Design review of a nanobody against Leucine-rich repeat-containing protein 20

The target was Leucine-rich repeat-containing protein 20: MQRRMGEAVARVARRVNETVESQSDTLELNLEGNLLHCLPQELGSLLYLRTINLAHNKFQHFPEPLAAAPALESINLEGNEIAEVPTEALATMSSLRSLNLRANPVCPAVRLLVRPLVPFELLLSPEGNVPTA

The starting nanobody, numbered sequentially rather than by an antibody scheme, was: EVQLAESGGGLVEPGGSLRLSCAASGRISSSWVLGWGRQAPGKQRELVATIDFDGGTNYVDSVKGRFTISRDNAKNTVYLQMNSLKPEDTAVYYCNALDILSRRGNGNSWGQGTQVTVSS

Structure prediction before any mutation:
């Protein structure tokens, strides 16, 4: 398989630029309520994306393409089906300031183990109100 | 830029079945999710079923087990098989295409709709 990394990056960059230029607010992406369970890998090429709203979808795992978005500061995953906090992926996200996982089936014991490990705001459902998976 | 054309709506008795079809034209890529939404009288339009580029499906609870979404990639067509229909399923059904990478405020494209009426 022949790799043409410079050309592939240029093609992805053009597609990302065309998408961003066609939107009125290029810093935020709202995908709430779309029955989504995965994201395309090309999301990481949205170089200026700061805020993404993925609330009330069908994600069962943290969407890994989010970790590749270099400027991402705020992620709303409220009301999904995510049971595990992805500490390894989150550690690579140096711009991240807030992750909302309220109304996800995150085990209360995980809450105690994870909060000291992250340098950003992690929002989880209060104990006793954790939805079942 | 995606054009969606629905067909297959109609009048059906409770417990009956219908199959909706939607032909999609234009450039569809792996970042697109196809689906069906519906708008009942006096209510807001809601998505009821989606199918992603890998064939993974999702449904709202009210139709799970009764509706089946499928796609034919060669024909660029999405289908909704609706079984065990109830009067509360009465709505205009819209084909939907979502470009996840769209940064416009209207990343969803919707068809013109096809009426489904479930009447005793």
């Amino acid at each position: 398989m022949q790799r043409r990394m410079g050309e592939a990056v240029a093609r992805v960059a053009r597609r990302v630029n065309e998408t961003v230029e066609s939107q009125s607010d290029t810093l935020e992406l709202n995908l709430e309520g779309n029955l989504l369970h995965c994201l395309p890998q090309e999301l990481g090429s949205l170089l200026y994306l700061r805020t993404i709203n993925l609330a009330h979808n069908k994600f069962q795992h943290f969407p890994e393409p989010l970790a590749a978005a270099p400027a991402l500061e705020s992620i709303n995953l409220e009301g999904n089906e995510i049971a595990e906090v992805p500490t390894e992926a989150l550690a690579t996200m140096s711009s991240l300031r807030s992750l909302n996982l309220r109304a996800n089936p995150v085990c209360p014991a995980v809450r105690l183990l994870v909060r000291p490990l992250v340098p950003f705001e992690l929002l989880l459902s209060p104990e006793g109100n954790v939805p079942t998976a | 830029e995606v054009q969606l054309a629905e067909s297959g709506g109609g009048l059906v008795e409770p417990g009956g079945s219908l199959r909706l079809s939607c032909a999609a034209s234009g450039r569809i890529s792996s970042s697109w999710v196809l689906g069906w939404g519906r708008q009942a009288p006096g209510k807001q339009r809601e998505l009821v079923a989606t199918i992603d580029f890998d064939g993974g499906t999702n449904y709202v609870d009210s139709v799970k087990g009764r509706f089946t979404i499928s796609r034919d990639n060669a024909k660029n067509t999405v289908y909704l098989q609706m079984n065990s229909l109830k009067p509360e399923d009465t709505a205009v059904y819209y084909c939907n295409a979502l470009d996840i990478l769209s940064r416009r405020g209207n990343g969803n494209s919707w068809g013109q709709g096809t009426q489904v009426t479930v009447s005793s």

All structures were computer models, and the effects on binding were predicted from them rather than measured.

The first candidate carried N58→D in the binder's CDR2. N58 had hydrogen-bonded to target H37 and the backbone of target L35, and rested against target L35 and K58. The mutation was predicted to weaken binding, so the starting design remained the reference, the best design so far and the basis for the next candidate. No reliable pose emerged. Aspartate lacks asparagine's side-chain hydrogen-bond donor, which this site may need.

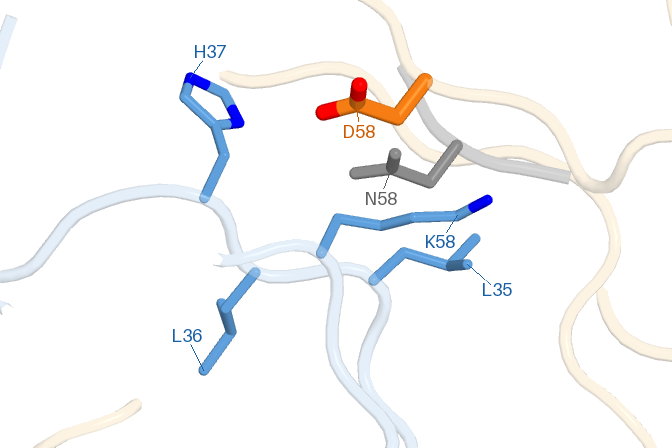
N58→D beside target L35, H37 and K58, with the old side chain in gray, the new one in orange and target residues in blue. Here and below, any dashes link polar atoms that lie close in one sampled model; a bond that most other predictions lack is treated as absent in the text.

Y59→F changed the neighbouring CDR2 tyrosine, which only grazed target L35 and K58. The modelled interaction was essentially unchanged, and the reference kept Y59. Phenylalanine made the same faint contacts, suggesting that the hydroxyl contributed little.

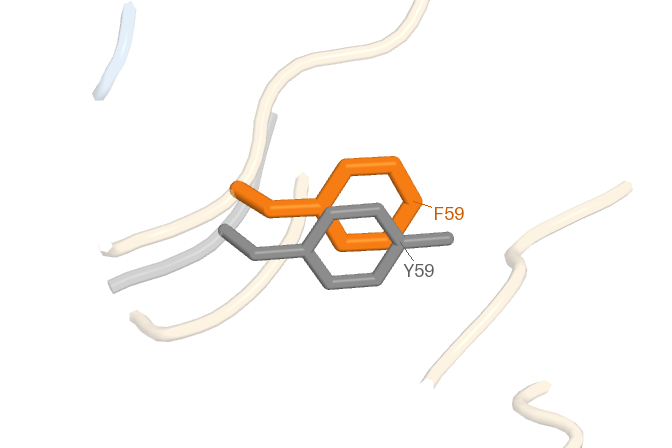
Y59→F, with no target residue near enough to be drawn.

The next candidate combined T50→F and F53→W in CDR2. T50 had lain against target L35 and hydrogen-bonded to its backbone, while F53 touched target C38. Predicted binding became much weaker, and the pair was dropped. The model could not place this binder with confidence. Phenylalanine cannot supply threonine's hydrogen bond, and both mutations added bulk, but their effects could not be separated.

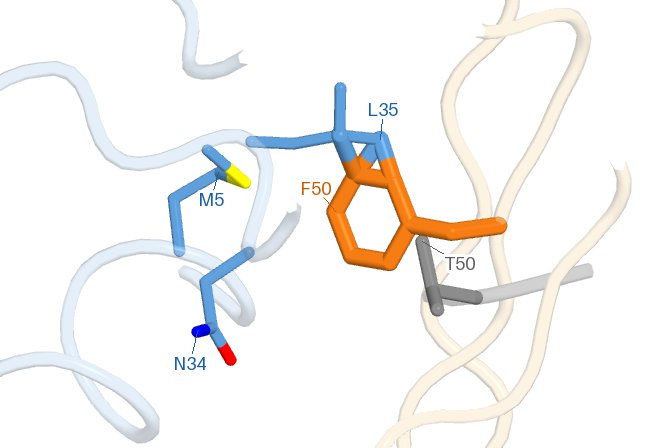
T50→F with target M5, N34 and L35.

In CDR3, R103→I replaced an arginine that leaned on target L46. It was predicted to weaken binding and was not kept. No dependable pose was available to explain why, but a hydrophobic side chain was evidently not enough to profit from the nearby leucine.

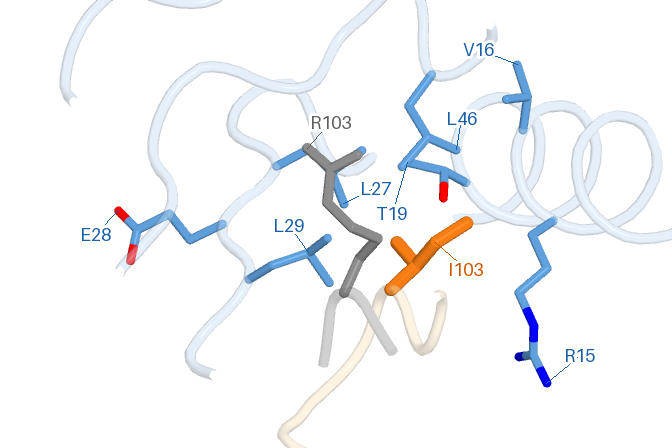
R103→I among target residues including V16, T19, L29 and L46.

G56→A added a methyl group to a CDR2 glycine that just brushed target H37. The modelled interaction got weaker, and glycine stayed. The new pose was uncertain. The loop may rely on a backbone shape that glycine adopts more easily than other residues.

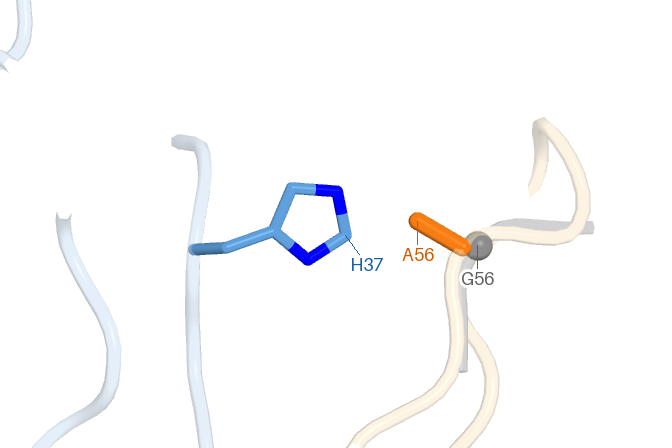
G56→A laid onto the reference pose, near target H37.

D52→R reversed the charge of a CDR2 residue that touched and hydrogen-bonded to target H37. This was predicted to weaken binding greatly, and the reference was unchanged. With no trustworthy pose, one can only infer that a long, flexible, positive side chain suited the surface around that histidine poorly.

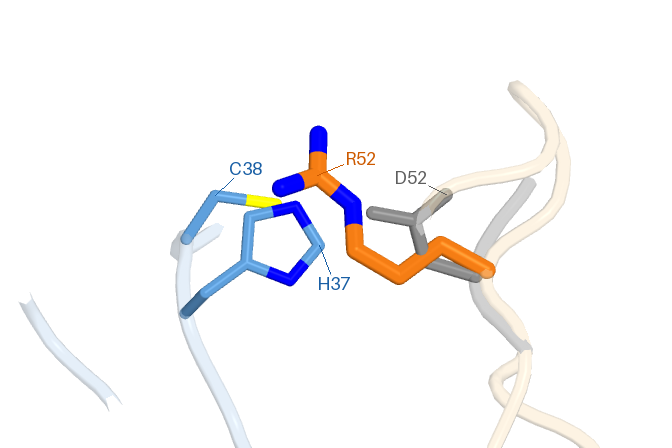
D52→R laid onto the reference pose, with target H37 and C38.

R103→Y put an aromatic ring in place of the CDR3 arginine that contacted target L46. Predicted binding weakened, and the mutation was set aside. Its contacts could not be established. Like isoleucine, tyrosine removed the charge while keeping considerable bulk in a less flexible form, which may have been hard to accommodate.

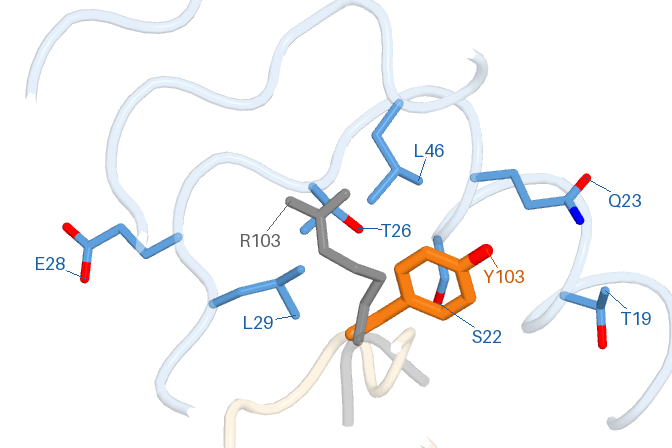
R103→Y among target residues including T19, Q23, T26 and L46.

R103→A and R104→K were then made together in CDR3. R103 had rested on target L46, whereas R104 had no consistent partner on the target. The modelled interaction got stronger, and this candidate became the reference. A103 now sat against target T26, and K104 lightly touched target S22. A small residue at 103 may have let the loop settle in a way that isoleucine and tyrosine did not, although neither mutation was tested alone.

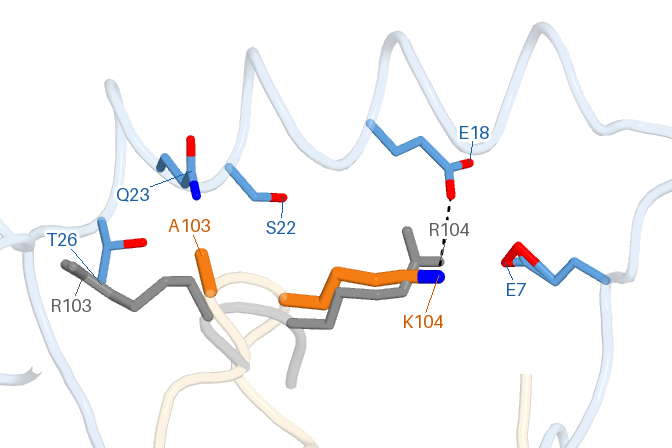
R103→A and R104→K, with the old binder laid onto the new pose near target S22, Q23 and T26.

Another CDR3 pair, L98→Q and I100→V, followed. L98 had contacted target L31 and N34, and I100 had contacted target P40. Together they were predicted to weaken binding sharply, and neither was retained. No convincing pose was found. One mutation made a hydrophobic contact polar and the other shortened one, so either or both could have loosened the packing.

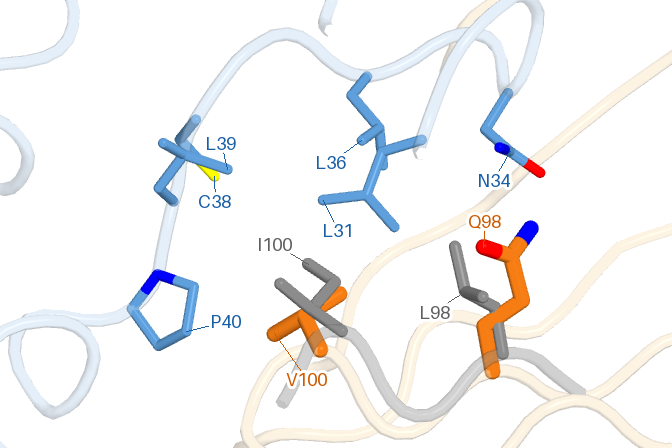
L98→Q and I100→V laid onto the reference pose, with target L31, N34, L36 and P40.

L98→W changed only the leucine lying against target L31 and N34. The modelled interaction became far weaker, so L98 stayed. The binder's placement was again unreliable. Tryptophan is hydrophobic but much larger, which suggests that fit mattered here as well as a nonpolar surface.

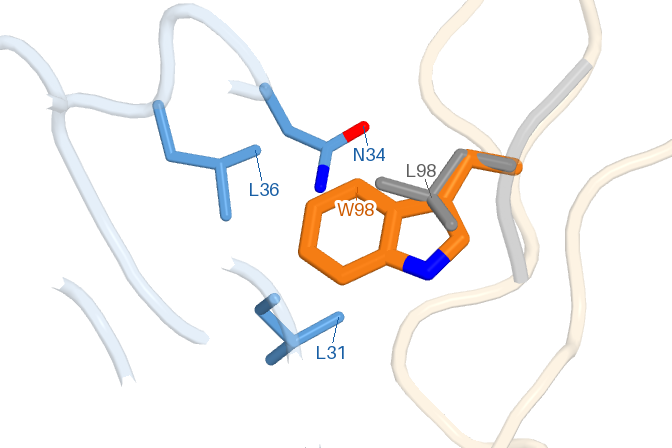
L98→W laid onto the reference pose, with target L31, N34 and L36.

D52→P replaced the CDR2 aspartate, which in this reference only skimmed target H37 and C38. Predicted binding stayed about the same, and proline was not adopted. P52 packed against both residues, and binder N58 gained packing with target H37. The negative charge therefore seemed dispensable, perhaps because close contact from a ring could compensate for it.

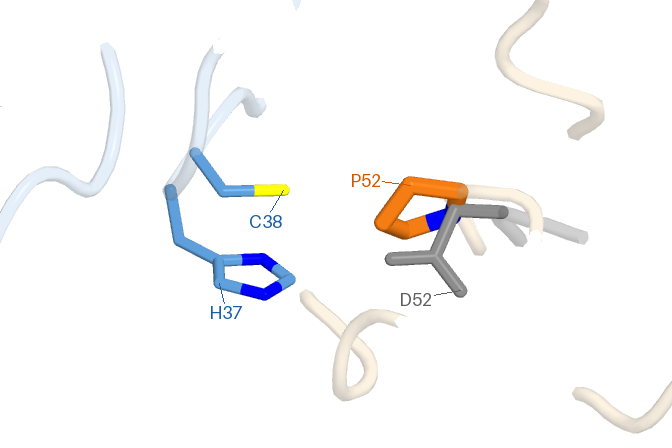
D52→P with target H37 and C38.

The next candidate joined S31→F in CDR1 to the reversion A103→R in CDR3. S31 had touched target P40, and A103 had touched target T26. The pair was predicted to weaken binding greatly and was discarded. It gave no credible pose. Restoring arginine may have undone the earlier gain, and phenylalanine may have crowded target P40, but the loss could not be assigned to either.

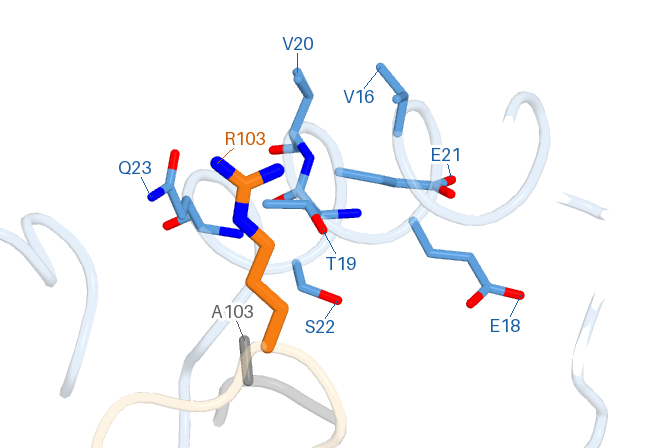
A103→R laid onto the reference pose, near target residues including T19, S22 and Q23.

S31→T added a methyl group to the CDR1 serine beside target P40. This was predicted to strengthen binding, and T31 joined A103 and K104 in the reference. Threonine kept the contact with target P40 and also reached target E42, so it probably filled a little more of the interface while retaining a hydroxyl.

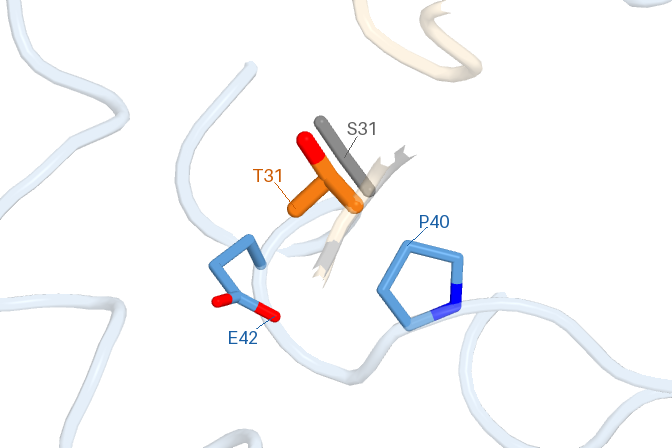
S31→T, with the old binder laid onto the new pose beside target P40 and E42.

G56→S and N58→D were combined in CDR2. G56 had been in marginal contact with target H37, while N58 hydrogen-bonded to target H37 and the L35 backbone and lay against target L35 and K58. The modelled interaction got weaker, and the reference stood. The pose shifted, with S56 still only grazing target H37. D58 touched and hydrogen-bonded to that histidine but lost the contacts with target L35 and K58, including the backbone bond. This fitted the missing donor proposed for N58→D alone, though the part played by serine remained unknown.

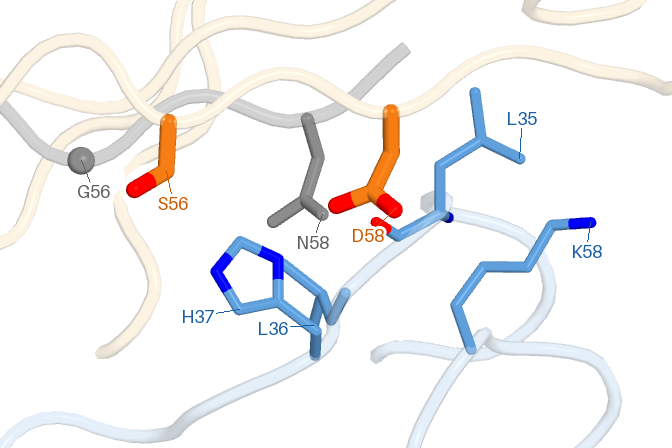
G56→S and N58→D with target L35, L36, H37 and K58.

D52→Y replaced the aspartate that, in the current reference, again touched and hydrogen-bonded to target H37. The modelled interaction became much stronger, and the candidate became the reference. Y52 packed against target H37 and C38 and hydrogen-bonded to the backbone of both, while binder N58 gained packing with target H37. Tyrosine probably combined the ring contact seen with proline with hydrogen bonds that proline could not offer. Size alone was thus unlikely to explain the result with arginine.

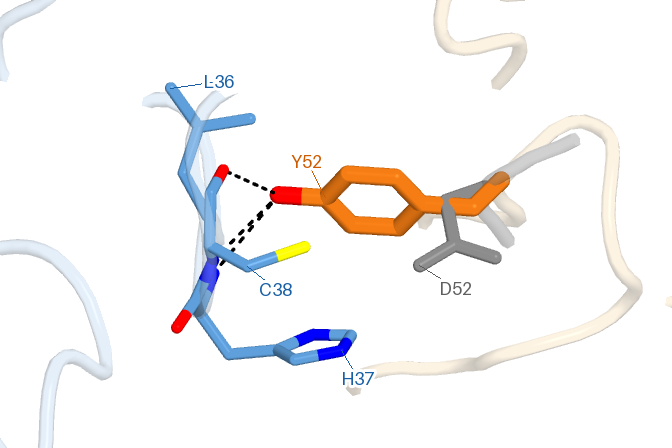
D52→Y with target L36, H37 and C38.

Y59→W enlarged the CDR2 ring that lay at the edge of target L35 and K58. Predicted binding showed no appreciable change, and tyrosine was kept. Tryptophan touched those residues just as lightly. With phenylalanine also neutral, the position appeared too peripheral for the choice of aromatic ring to matter.

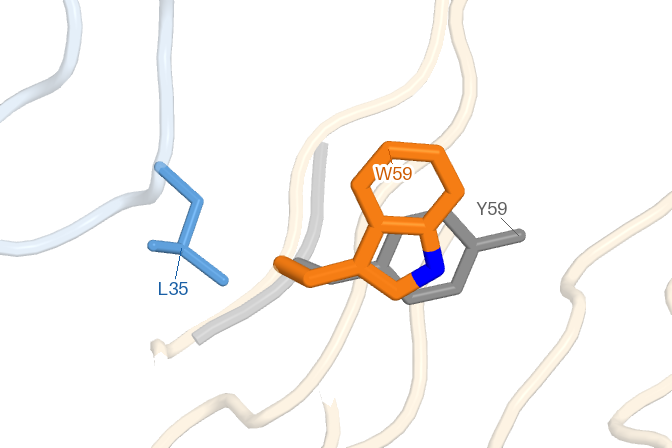
Y59→W near target L35.

T50→A trimmed the CDR2 threonine that contacted target L35 and hydrogen-bonded to its backbone. It was predicted to weaken binding and was not carried forward. A50 still touched target L35, but the hydrogen bond disappeared, as did the contact between that leucine and binder framework residue V60. Threonine probably helped hold this stretch of the target against the nanobody.

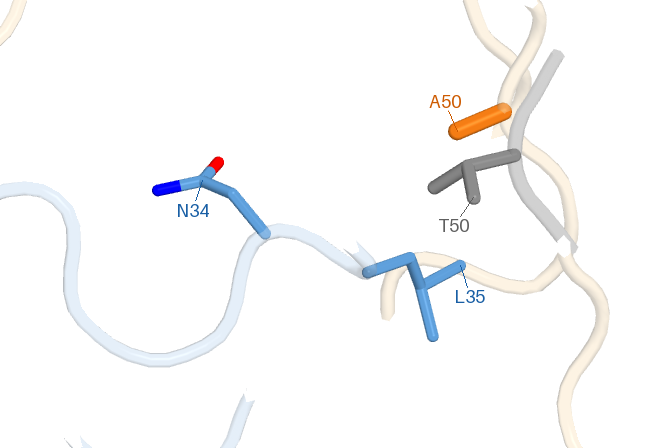
T50→A with target N34 and L35.

N58→Y replaced the asparagine that by now lay against target L35, H37 and K58 and hydrogen-bonded to target H37 and the L35 backbone. Predicted binding became far weaker, and N58 remained. No reliable pose was obtained. Tyrosine probably could not reproduce the amide's hydrogen bonds in the same space, and together with the aspartate result this pointed to a need for both compact size and a donor.

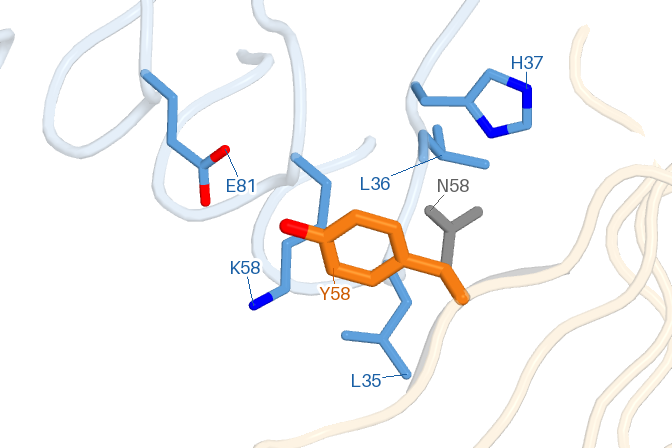
N58→Y laid onto the reference pose, with target L35, H37, K58 and E81.

The best design overall carried S31→T, D52→Y, R103→A and R104→K. It had a confidently modelled interface and was predicted to bind much more strongly than the starting nanobody. Its sequence was: EVQLAESGGGLVEPGGSLRLSCAASGRISSTWVLGWGRQAPGKQRELVATIYFDGGTNYVDSVKGRFTISRDNAKNTVYLQMNSLKPEDTAVYYCNALDILSAKGNGNSWGQGTQVTVSS

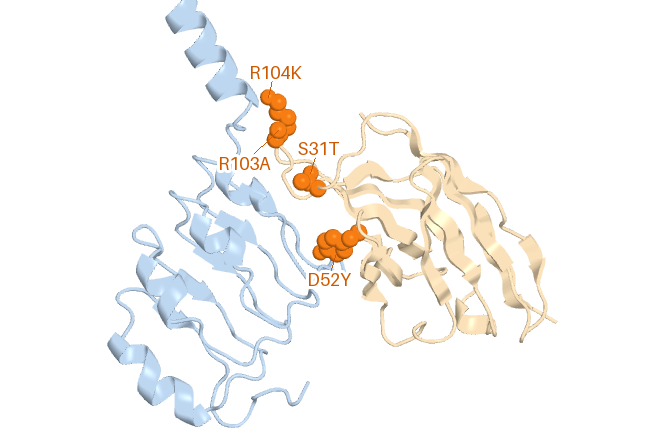
The whole final complex, with the target in pale blue, the binder in pale orange and side chains that differ from the start as orange spheres.

The predictions favored a binder that gripped the target's backbone from L35 to C38 through CDR2. That meant threonine at binder position 50 and asparagine at 58, both hydrogen-bonding to the backbone of target L35, and tyrosine at 52, packing against target H37 and C38 and bonding to their backbone. Hydrophobic contacts surrounded these bonds. Binder L98 lay against target L31, N34 and L36, and binder I100 against target P40. Binder V33, L47, V60 and L101 added further packing but were never varied. Small side chains were favored at the edges, with threonine at 31 against target P40 and E42, and alanine at 103, tested only alongside K104, bonding through its backbone to target T26.

The predictions argued against alanine at binder position 50 or 56, arginine at 52, aspartate or tyrosine at 58, tryptophan at 98, and isoleucine or tyrosine at 103. They also disfavored T50→F with F53→W, L98→Q with I100→V, and S31→F with A103→R, though only as pairs. Exchanging aromatic residues at 59 offered nothing, and a new aromatic ring improved predicted binding only at 52, where it could both pack and hydrogen-bond.